# Side-chain swaps in a nanobody against a DUF2442 protein

The target is a bacterial DUF2442 domain-containing protein.

Target sequence: MYYEIVEAKYLKNYLVEVKFQDGKSGIVNLEEYKNKGGVFSKFNDPGFFKNVKLNKEFGVLTWDGEIDIAPETIYSLAIGEPLPDWMQKDVGNEVA

Starting nanobody, numbered sequentially rather than by an antibody scheme: EVQLVESGGRLVRTGGSLRLSCAASGSAFYSKIVGWFRQAPGKEREVVALIDILGGVTWHADFVKGRFTISRDNAKNTVYLQMNSLKPEDTAVYYCAAKRLFEKWGYWGQGTQVTVSS

Predicted starting complex, target first:
Amino acid sequence: MYYEIVEAKYLKNYLVEVKFQDGKSGIVNLEEYKNKGGVFSKFNDPGFFKNVKLNKEFGVLTWDGEIDIAPETIYSLAIGEPLPDWMQKDVGNEVA
Amino acid sequence: EVQLVESGGRLVRTGGSLRLSCAASGSAFYSKIVGWFRQAPGKEREVVALIDILGGVTWHADFVKGRFTISRDNAKNTVYLQMNSLKPEDTAVYYCAAKRLFEKWGYWGQGTQVTVSS
């Protein structure tokens, strides 16, 4: 599905760089998750959050193989408003 | 040729406000993340704020939260740092930097001096 994650890299604090199946990319800020309780309370340890990985089989972000966030949620958080056409023309002029 | 040009740095009093601008030209159009960094004399450079140009997602360092706001004007190819409630410890050279996702920071401006007097 278009919201499956195909590339991910930890950036800083609670920021992760992500690229999706539809070719769109951005950063997601997951800081609010440290306050959601349950398994997400582990995000209050920055060393734990920094170990984020991509589960390539399902296209989802995972921590310790036990914590996932729905890729639709990551897509929504990362892919906000579209840029003006002039900012995107030089990156990928057309679909290959 | 990539060019990032910072502007707006000057002397201001404690409690004052200042807006920095980062104008991008050339290959900087390919950059997807823009950041403001600062470096005080004798200290290491530190990231102040980040913005994802495509998605508009922002991040601010804890030491500036509630006081500084990064923003973009994509029509002008410009990123701003609005600096409010300035403190003497905010005195530094402020740098604009840009990178593509998944790459290192590859584009840097020459910096603009901000000085906050007591």

All structures and binding effects here come from computation, not measurement.

## CDR1, CDR3 and target Ser25

The first variant combines Lys32Gln in CDR1 with Leu101Ile in CDR3. Lys32 only grazes target Ser25, while Leu101 rests against target Glu17, Ser25 and Gly26. Computationally, the binder carrying both swaps binds favorably compared with the starting design, and it becomes the running best.

Gln32 hydrogen-bonds to both the backbone and the side chain of target Ser25, and Ile101 keeps leucine's neighbors. Binder Phe29, Ile33 and Leu54 lose contact with target Trp86, Glu17 and Leu83, respectively. The new hydrogen bonds plausibly outweigh these losses, though neither swap can be credited alone.

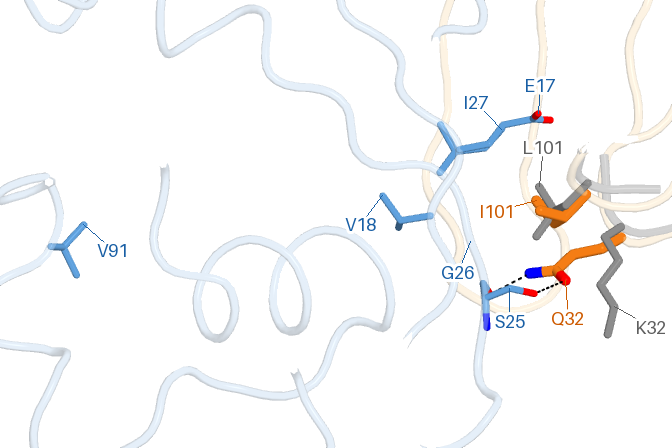
Leu101Ile and Lys32Gln near target Glu17, Ser25 and Gly26, with old side chains gray, new ones orange and target residues blue. Here and below, any dashes link polar atoms that lie close in one sampled model; the text follows the consensus of the predictions, so the two can differ.

## The rim near target Asn29 and Leu15

Next come Ser31Ile, Leu54Ile and Thr58Ala. Ser31 and Leu54 have no stable partner on the target, and Thr58 just brushes target Asn29. This trio is expected to strengthen the complex, and all three swaps are carried forward.

Neither isoleucine settles against the target, and Ala58 stays as marginal as threonine. Elsewhere, binder Leu50 gains packing against target Leu11, but contacts at the swapped positions do not explain the improvement.

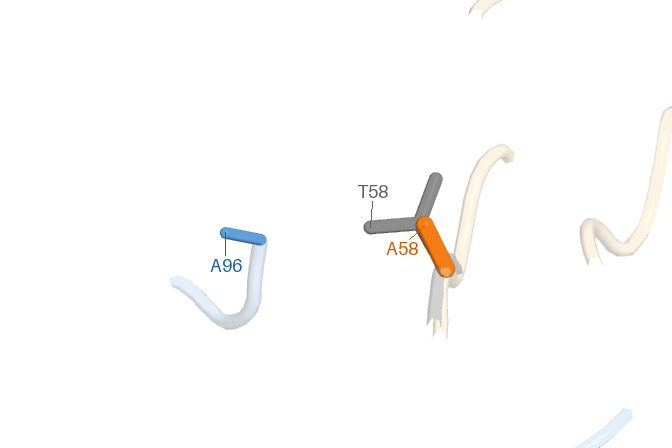
Thr58Ala, shown with target Ala96.

Trp59Thr replaces a CDR2 ring that lies across target Lys12, Asn13 and Leu15. The prediction flags a possible affinity loss, so the running best stands.

Thr59 reaches only target Leu15, and the binder shifts position. A short side chain probably cannot cover the surface that the broad indole does.

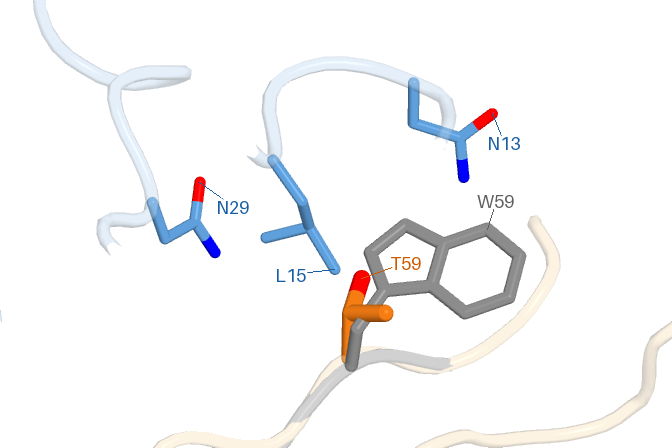
Trp59Thr near target Asn13, Leu15 and Asn29, with the old binder laid onto the new pose.

## The target strands bearing Ser25 and Glu17

Gln32Arg exchanges the amide that hydrogen-bonds to target Ser25 for a longer, positively charged group. Taken alone, this variant is predicted to bind far less tightly than the running best, and it is dropped.

No reliable binding arrangement emerges, so its contacts are unknown. Arginine may suit this spot less well than a neutral side chain of moderate length.

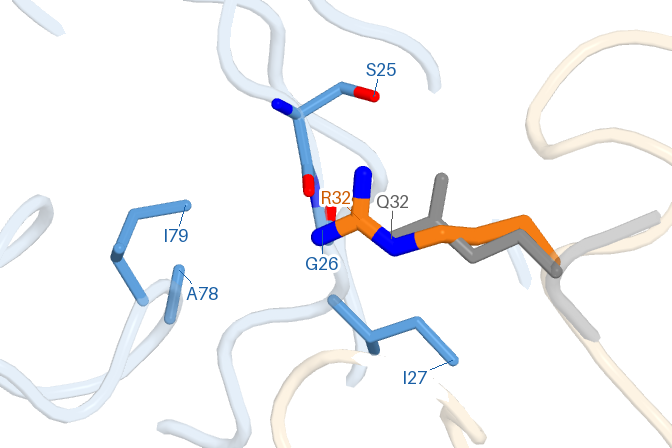
Gln32Arg laid onto the earlier design's pose, near target Ser25, Gly26 and Ile27.

Lys99His and Phe102Tyr change CDR3 together. Lys99 forms a salt bridge with target Glu17. Phe102 nestles among target Glu7, Ala8, Lys9, Glu17, Val18 and Lys19, with a backbone hydrogen bond to that same Glu17. The pair is flagged in the prediction as probably much looser than the running best.

The binder cannot be placed with confidence. Histidine is shorter than lysine and mostly neutral, so it likely gives up the salt bridge, and tyrosine's hydroxyl may crowd a snug site. Either or both could be responsible.

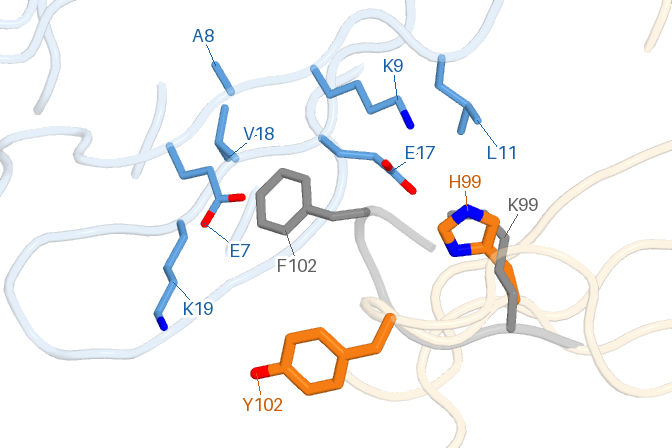
Phe102Tyr and Lys99His laid onto the earlier design's pose, near target Glu7, Lys9, Glu17 and Lys19.

Gln32Asn with Phe102Leu shortens the amide at target Ser25 and replaces the ring lying between target Lys9 and Lys19. Computationally, this binder compares very unfavorably with the running best.

Asn32 scarcely reaches target Ser25. Leu102 keeps the backbone hydrogen bond but loses target Val18 and Lys19, while binder Ile33 regains target Glu17. Both new side chains seem too small for their sites, although their shares of the loss are unclear.

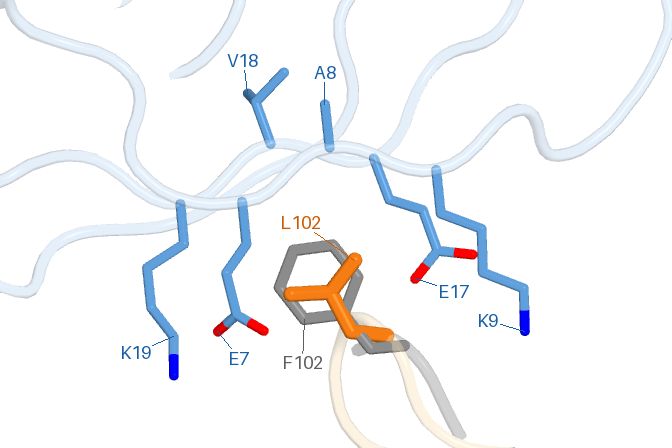
Phe102Leu among target Glu7, Ala8, Lys9, Glu17, Val18 and Lys19.

## CDR2 against target Ile27 and Ala78

Asp52Glu lengthens a residue that leans on target Ile27 and hydrogen-bonds to its backbone. The swap is expected to weaken the complex, and it is not kept.

Glu52 touches target Gly26 and Ile27 without that hydrogen bond, and binder Gln32 loses its bond to the backbone of target Ser25. Since the charge is unchanged, the likely cause is geometry: one extra methylene moves the carboxylate out of position.

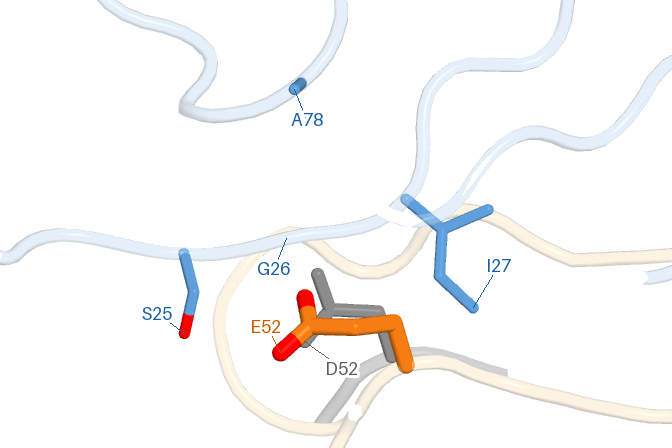
Asp52Glu beside target Ser25, Gly26, Ile27 and Ala78.

Another variant combines Leu50Pro, Gly55Asn and Val57Leu. Leu50 sits against target Leu11, Gly55 skims target Ala78 and Ile79, and Val57 meets target Ile27 and Ala78. The computed flag is a possible large loss of affinity.

There is no trustworthy pose to inspect. Proline could distort the binder's strand, and the two larger side chains could crowd the interface, but these effects cannot be separated.

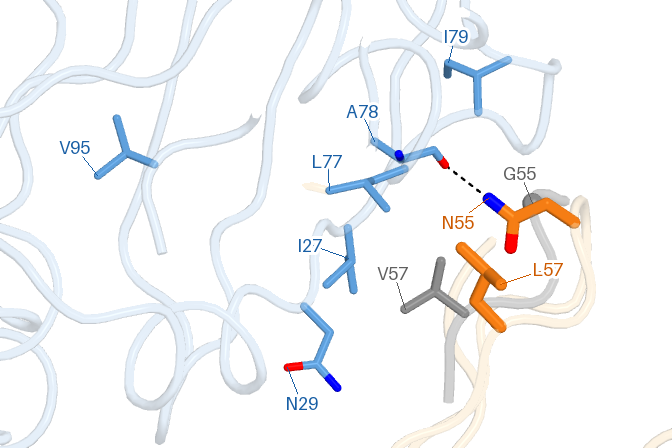
Val57Leu and Gly55Asn near target Ile27, Asn29, Ala78 and Ile79.

Gly55Ile puts a branched side chain where glycine passes close to target Ala78 and Ile79. Taken alone, the modelled variant may well bind much less tightly than the running best.

Ile55 makes only glancing contact with target Ala78 and Gly80, while binder Asp52 and Val57 both stop packing against target Ile27. Glycine's small size or backbone freedom probably lets its neighbors seat properly.

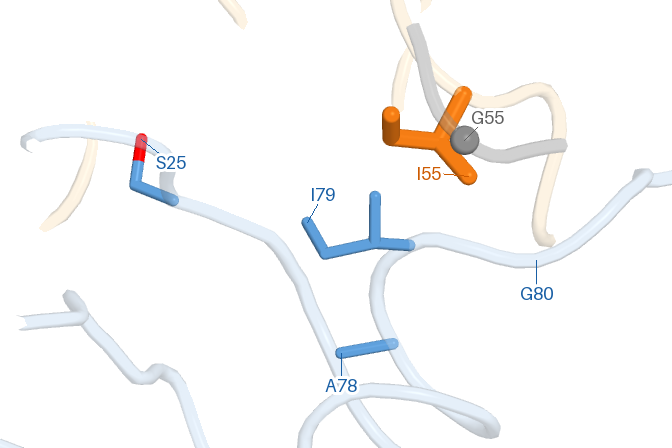
Gly55Ile near target Ser25, Ala78, Ile79 and Gly80.

## CDR3 and CDR2 across the target's strands

Phe102Leu now appears by itself, replacing the ring that spans target Glu7 to Lys9 and Glu17 to Lys19. It is flagged as probably looser than the running best in the prediction.

Leu102 retains the backbone hydrogen bond to target Glu17, but contact with target Val18 goes and the binder moves. Hydrophobicity alone seems insufficient where a flat ring can cover both strands. The loss is smaller than with Gln32Asn included, suggesting that the shorter amide has its own cost.

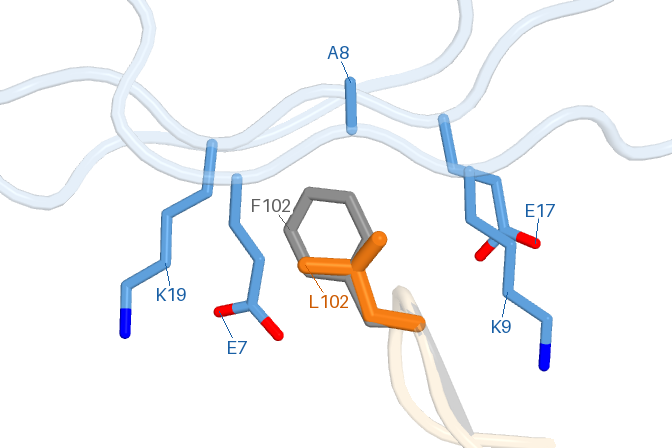
Phe102Leu near target Glu7, Lys9, Glu17 and Lys19, with the old binder laid onto the new pose.

Asp52Ile, Val57Ile and Ile101Glu arrive together. Asp52 bonds to the backbone of target Ile27, Val57 lies against target Ile27 and Ala78, and Ile101 covers target Glu17, Ser25 and Gly26. Computationally, the triple variant binds far less favorably than the running best.

Its placement on the target is unresolved. Isoleucine's side chain cannot supply aspartate's hydrogen bond, and Glu101 would bring negative charge near target Glu17. Both are plausible causes, though neither is isolated.

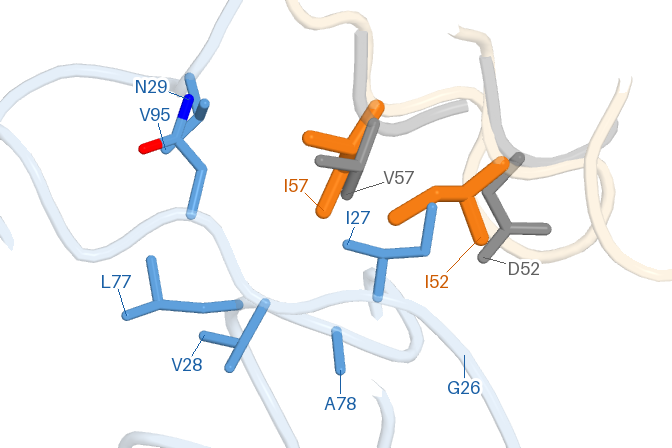
Asp52Ile and Val57Ile laid onto the earlier design's pose, near target Gly26, Ile27 and Ala78.

Lys104Pro alters a CDR3 residue with no lasting target contact. It is expected to strengthen the complex, and it joins the running best.

Pro104 makes no steady contact either, so direct interactions do not explain the gain. Proline restricts the backbone and may hold the loop around binder Phe102 in a useful shape.

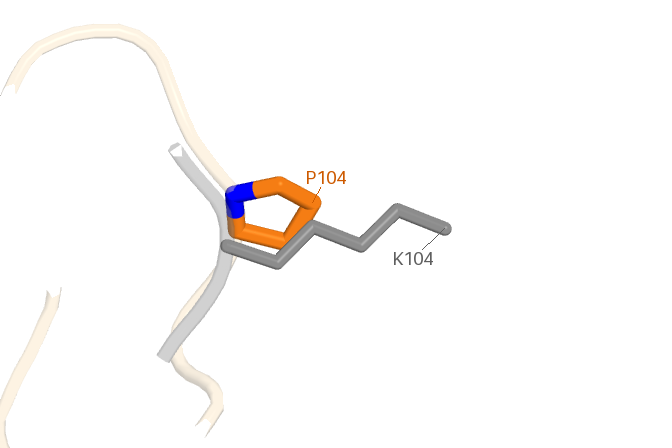
Lys104Pro, with no target residue close enough to be drawn.

## The patch at target Ser25 and Gly26

Gln32Arg is paired with Ile101Leu. In the running best, Gln32 bonds to the backbone of target Ser25, and Ile101 contacts target Glu17, Ser25 and Gly26. The prediction flags a possible drop in affinity.

Arg32 bonds to both the backbone and side chain of target Ser25, but Leu101 loses target Gly26 and the binder sits differently. An added hydrogen bond apparently need not mean a better overall fit.

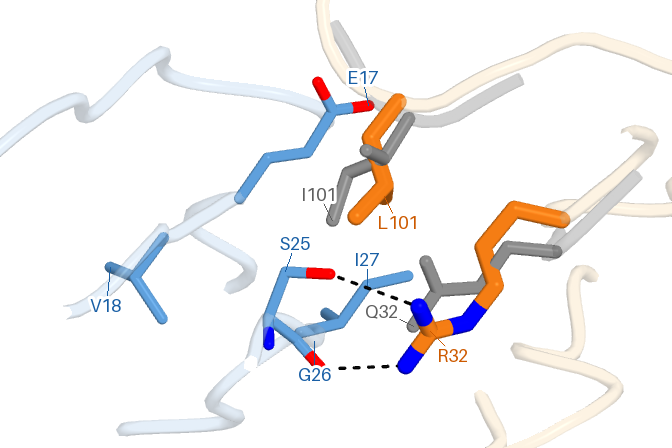
Ile101Leu and Gln32Arg near target Glu17, Ser25, Gly26 and Ile27.

The next variant takes Gln32Arg and Ile101Leu, at the same patch around target Ser25, and adds Pro104Glu where proline has no steady partner. As modelled, it may well bind less tightly than the running best.

Arg32 and Leu101 repeat their contacts from the previous variant. Glu104 forms a salt bridge with target Lys9, but binder Phe102 loses the backbone hydrogen bond it makes to that lysine in the running best. The new charge pair seems unable to offset the other changes.

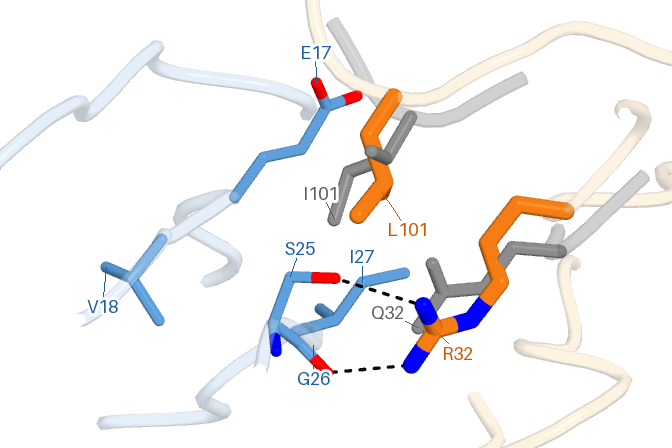
Ile101Leu and Gln32Arg beside target Glu17, Val18, Ser25 and Gly26.

Gln32Arg is then made alone, this time with Pro104 present, replacing the glutamine bonded to the backbone of target Ser25. The computed complex is flagged as probably looser than the running best.

Arg32 again bonds to the backbone and side chain of target Ser25, binder Ile33 picks up target Glu17, and the pose changes. Accommodating the long arginine may displace the binder. It is unfavorable with or without Pro104, though less severely here.

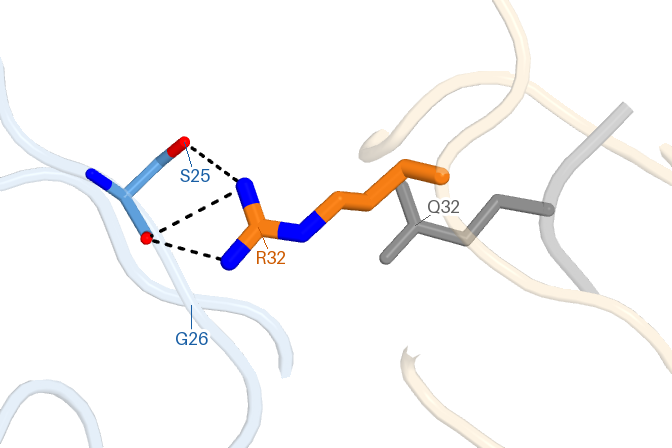
Gln32Arg beside target Ser25 and Gly26.

## Around target Asn29 and Glu17

Ala58Thr and Ile101Leu restore two starting residues. Ala58 lightly touches target Asn29, and Ile101 lies on target Glu17, Ser25 and Gly26. Computationally, this binder compares unfavorably with the running best.

Both positions keep their partners. Binder Asp62 is no longer close to the like-charged target Glu31, which should help, but binder Phe102 loses its backbone bond to target Lys9. That loss may matter more, though it cannot be assigned to either swap.

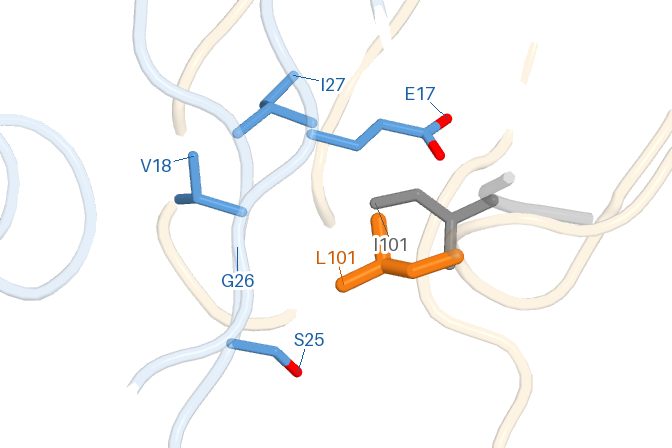
Ile101Leu near target Glu17, Ser25 and Gly26.

Ala58His and Trp59Asn change adjacent residues, the first grazing target Asn29 and the second covering target Lys12, Asn13 and Leu15. The pair is expected to weaken the complex greatly.

No dependable pose results. Losing the indole is a likely contributor, given Trp59Thr, and the bulkier histidine may add to the cost.

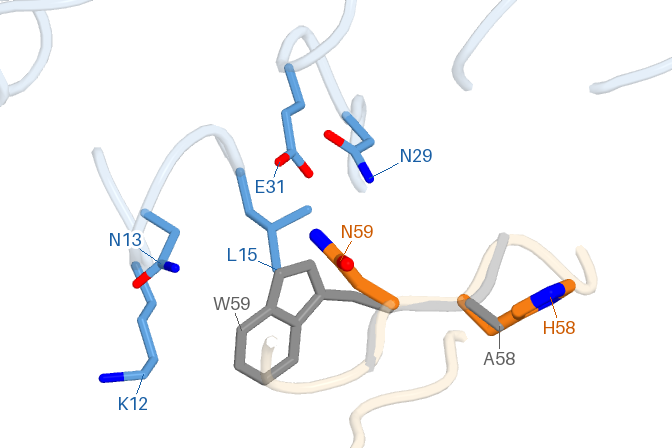
Trp59Asn and Ala58His laid onto the earlier design's pose, near target Lys12, Asn13, Leu15 and Asn29.

## The whole interface

The best design overall carries Ser31Ile, Lys32Gln, Leu54Ile, Thr58Ala, Leu101Ile and Lys104Pro. It is predicted to bind far better than the starting nanobody, with moderate confidence in the modelled interface.

Final sequence: EVQLVESGGRLVRTGGSLRLSCAASGSAFYIQIVGWFRQAPGKEREVVALIDIIGGVAWHADFVKGRFTISRDNAKNTVYLQMNSLKPEDTAVYYCAAKRIFEPWGYWGQGTQVTVSS

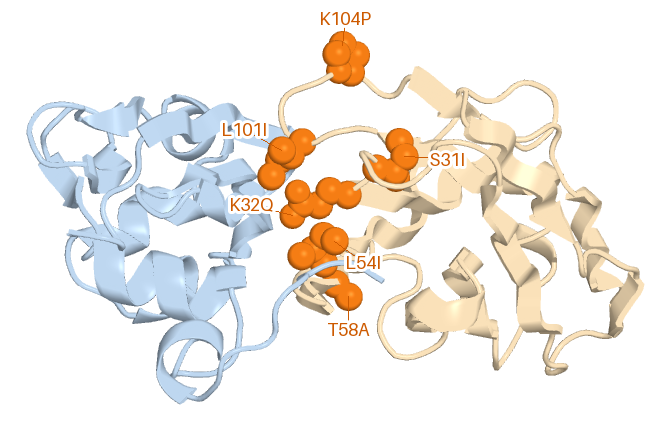
The final complex, with the target pale blue, the binder pale orange and side chains that differ from the start as orange spheres.

The predictions favor broad aromatic side chains at two binder positions: Phe102 across the strands bearing target Lys9 and Glu17, and Trp59 over target Lys12, Asn13 and Leu15. Aliphatic residues fill in around them, with binder Leu50 on target Leu11, binder Ile33 and Val57 on target Ile27, and binder Ile101 by target Gly26.

Among polar contacts, they favor a neutral amide of glutamine's length at binder position 32, reaching the backbone of target Ser25. Binder position 52 prefers aspartate to glutamate, although the final model shows it only packing against target Ile27. Binder Lys99 and Lys65 pair with target Glu17 and Glu31, respectively. Glycine at binder position 55 and proline at 104 are favored despite little or no direct contact, perhaps because they shape their loops.

The predictions argue against shrinking either aromatic residue, adding bulk at binder position 55, lengthening binder Asp52 or placing arginine at binder position 32, even when it offers an extra hydrogen bond.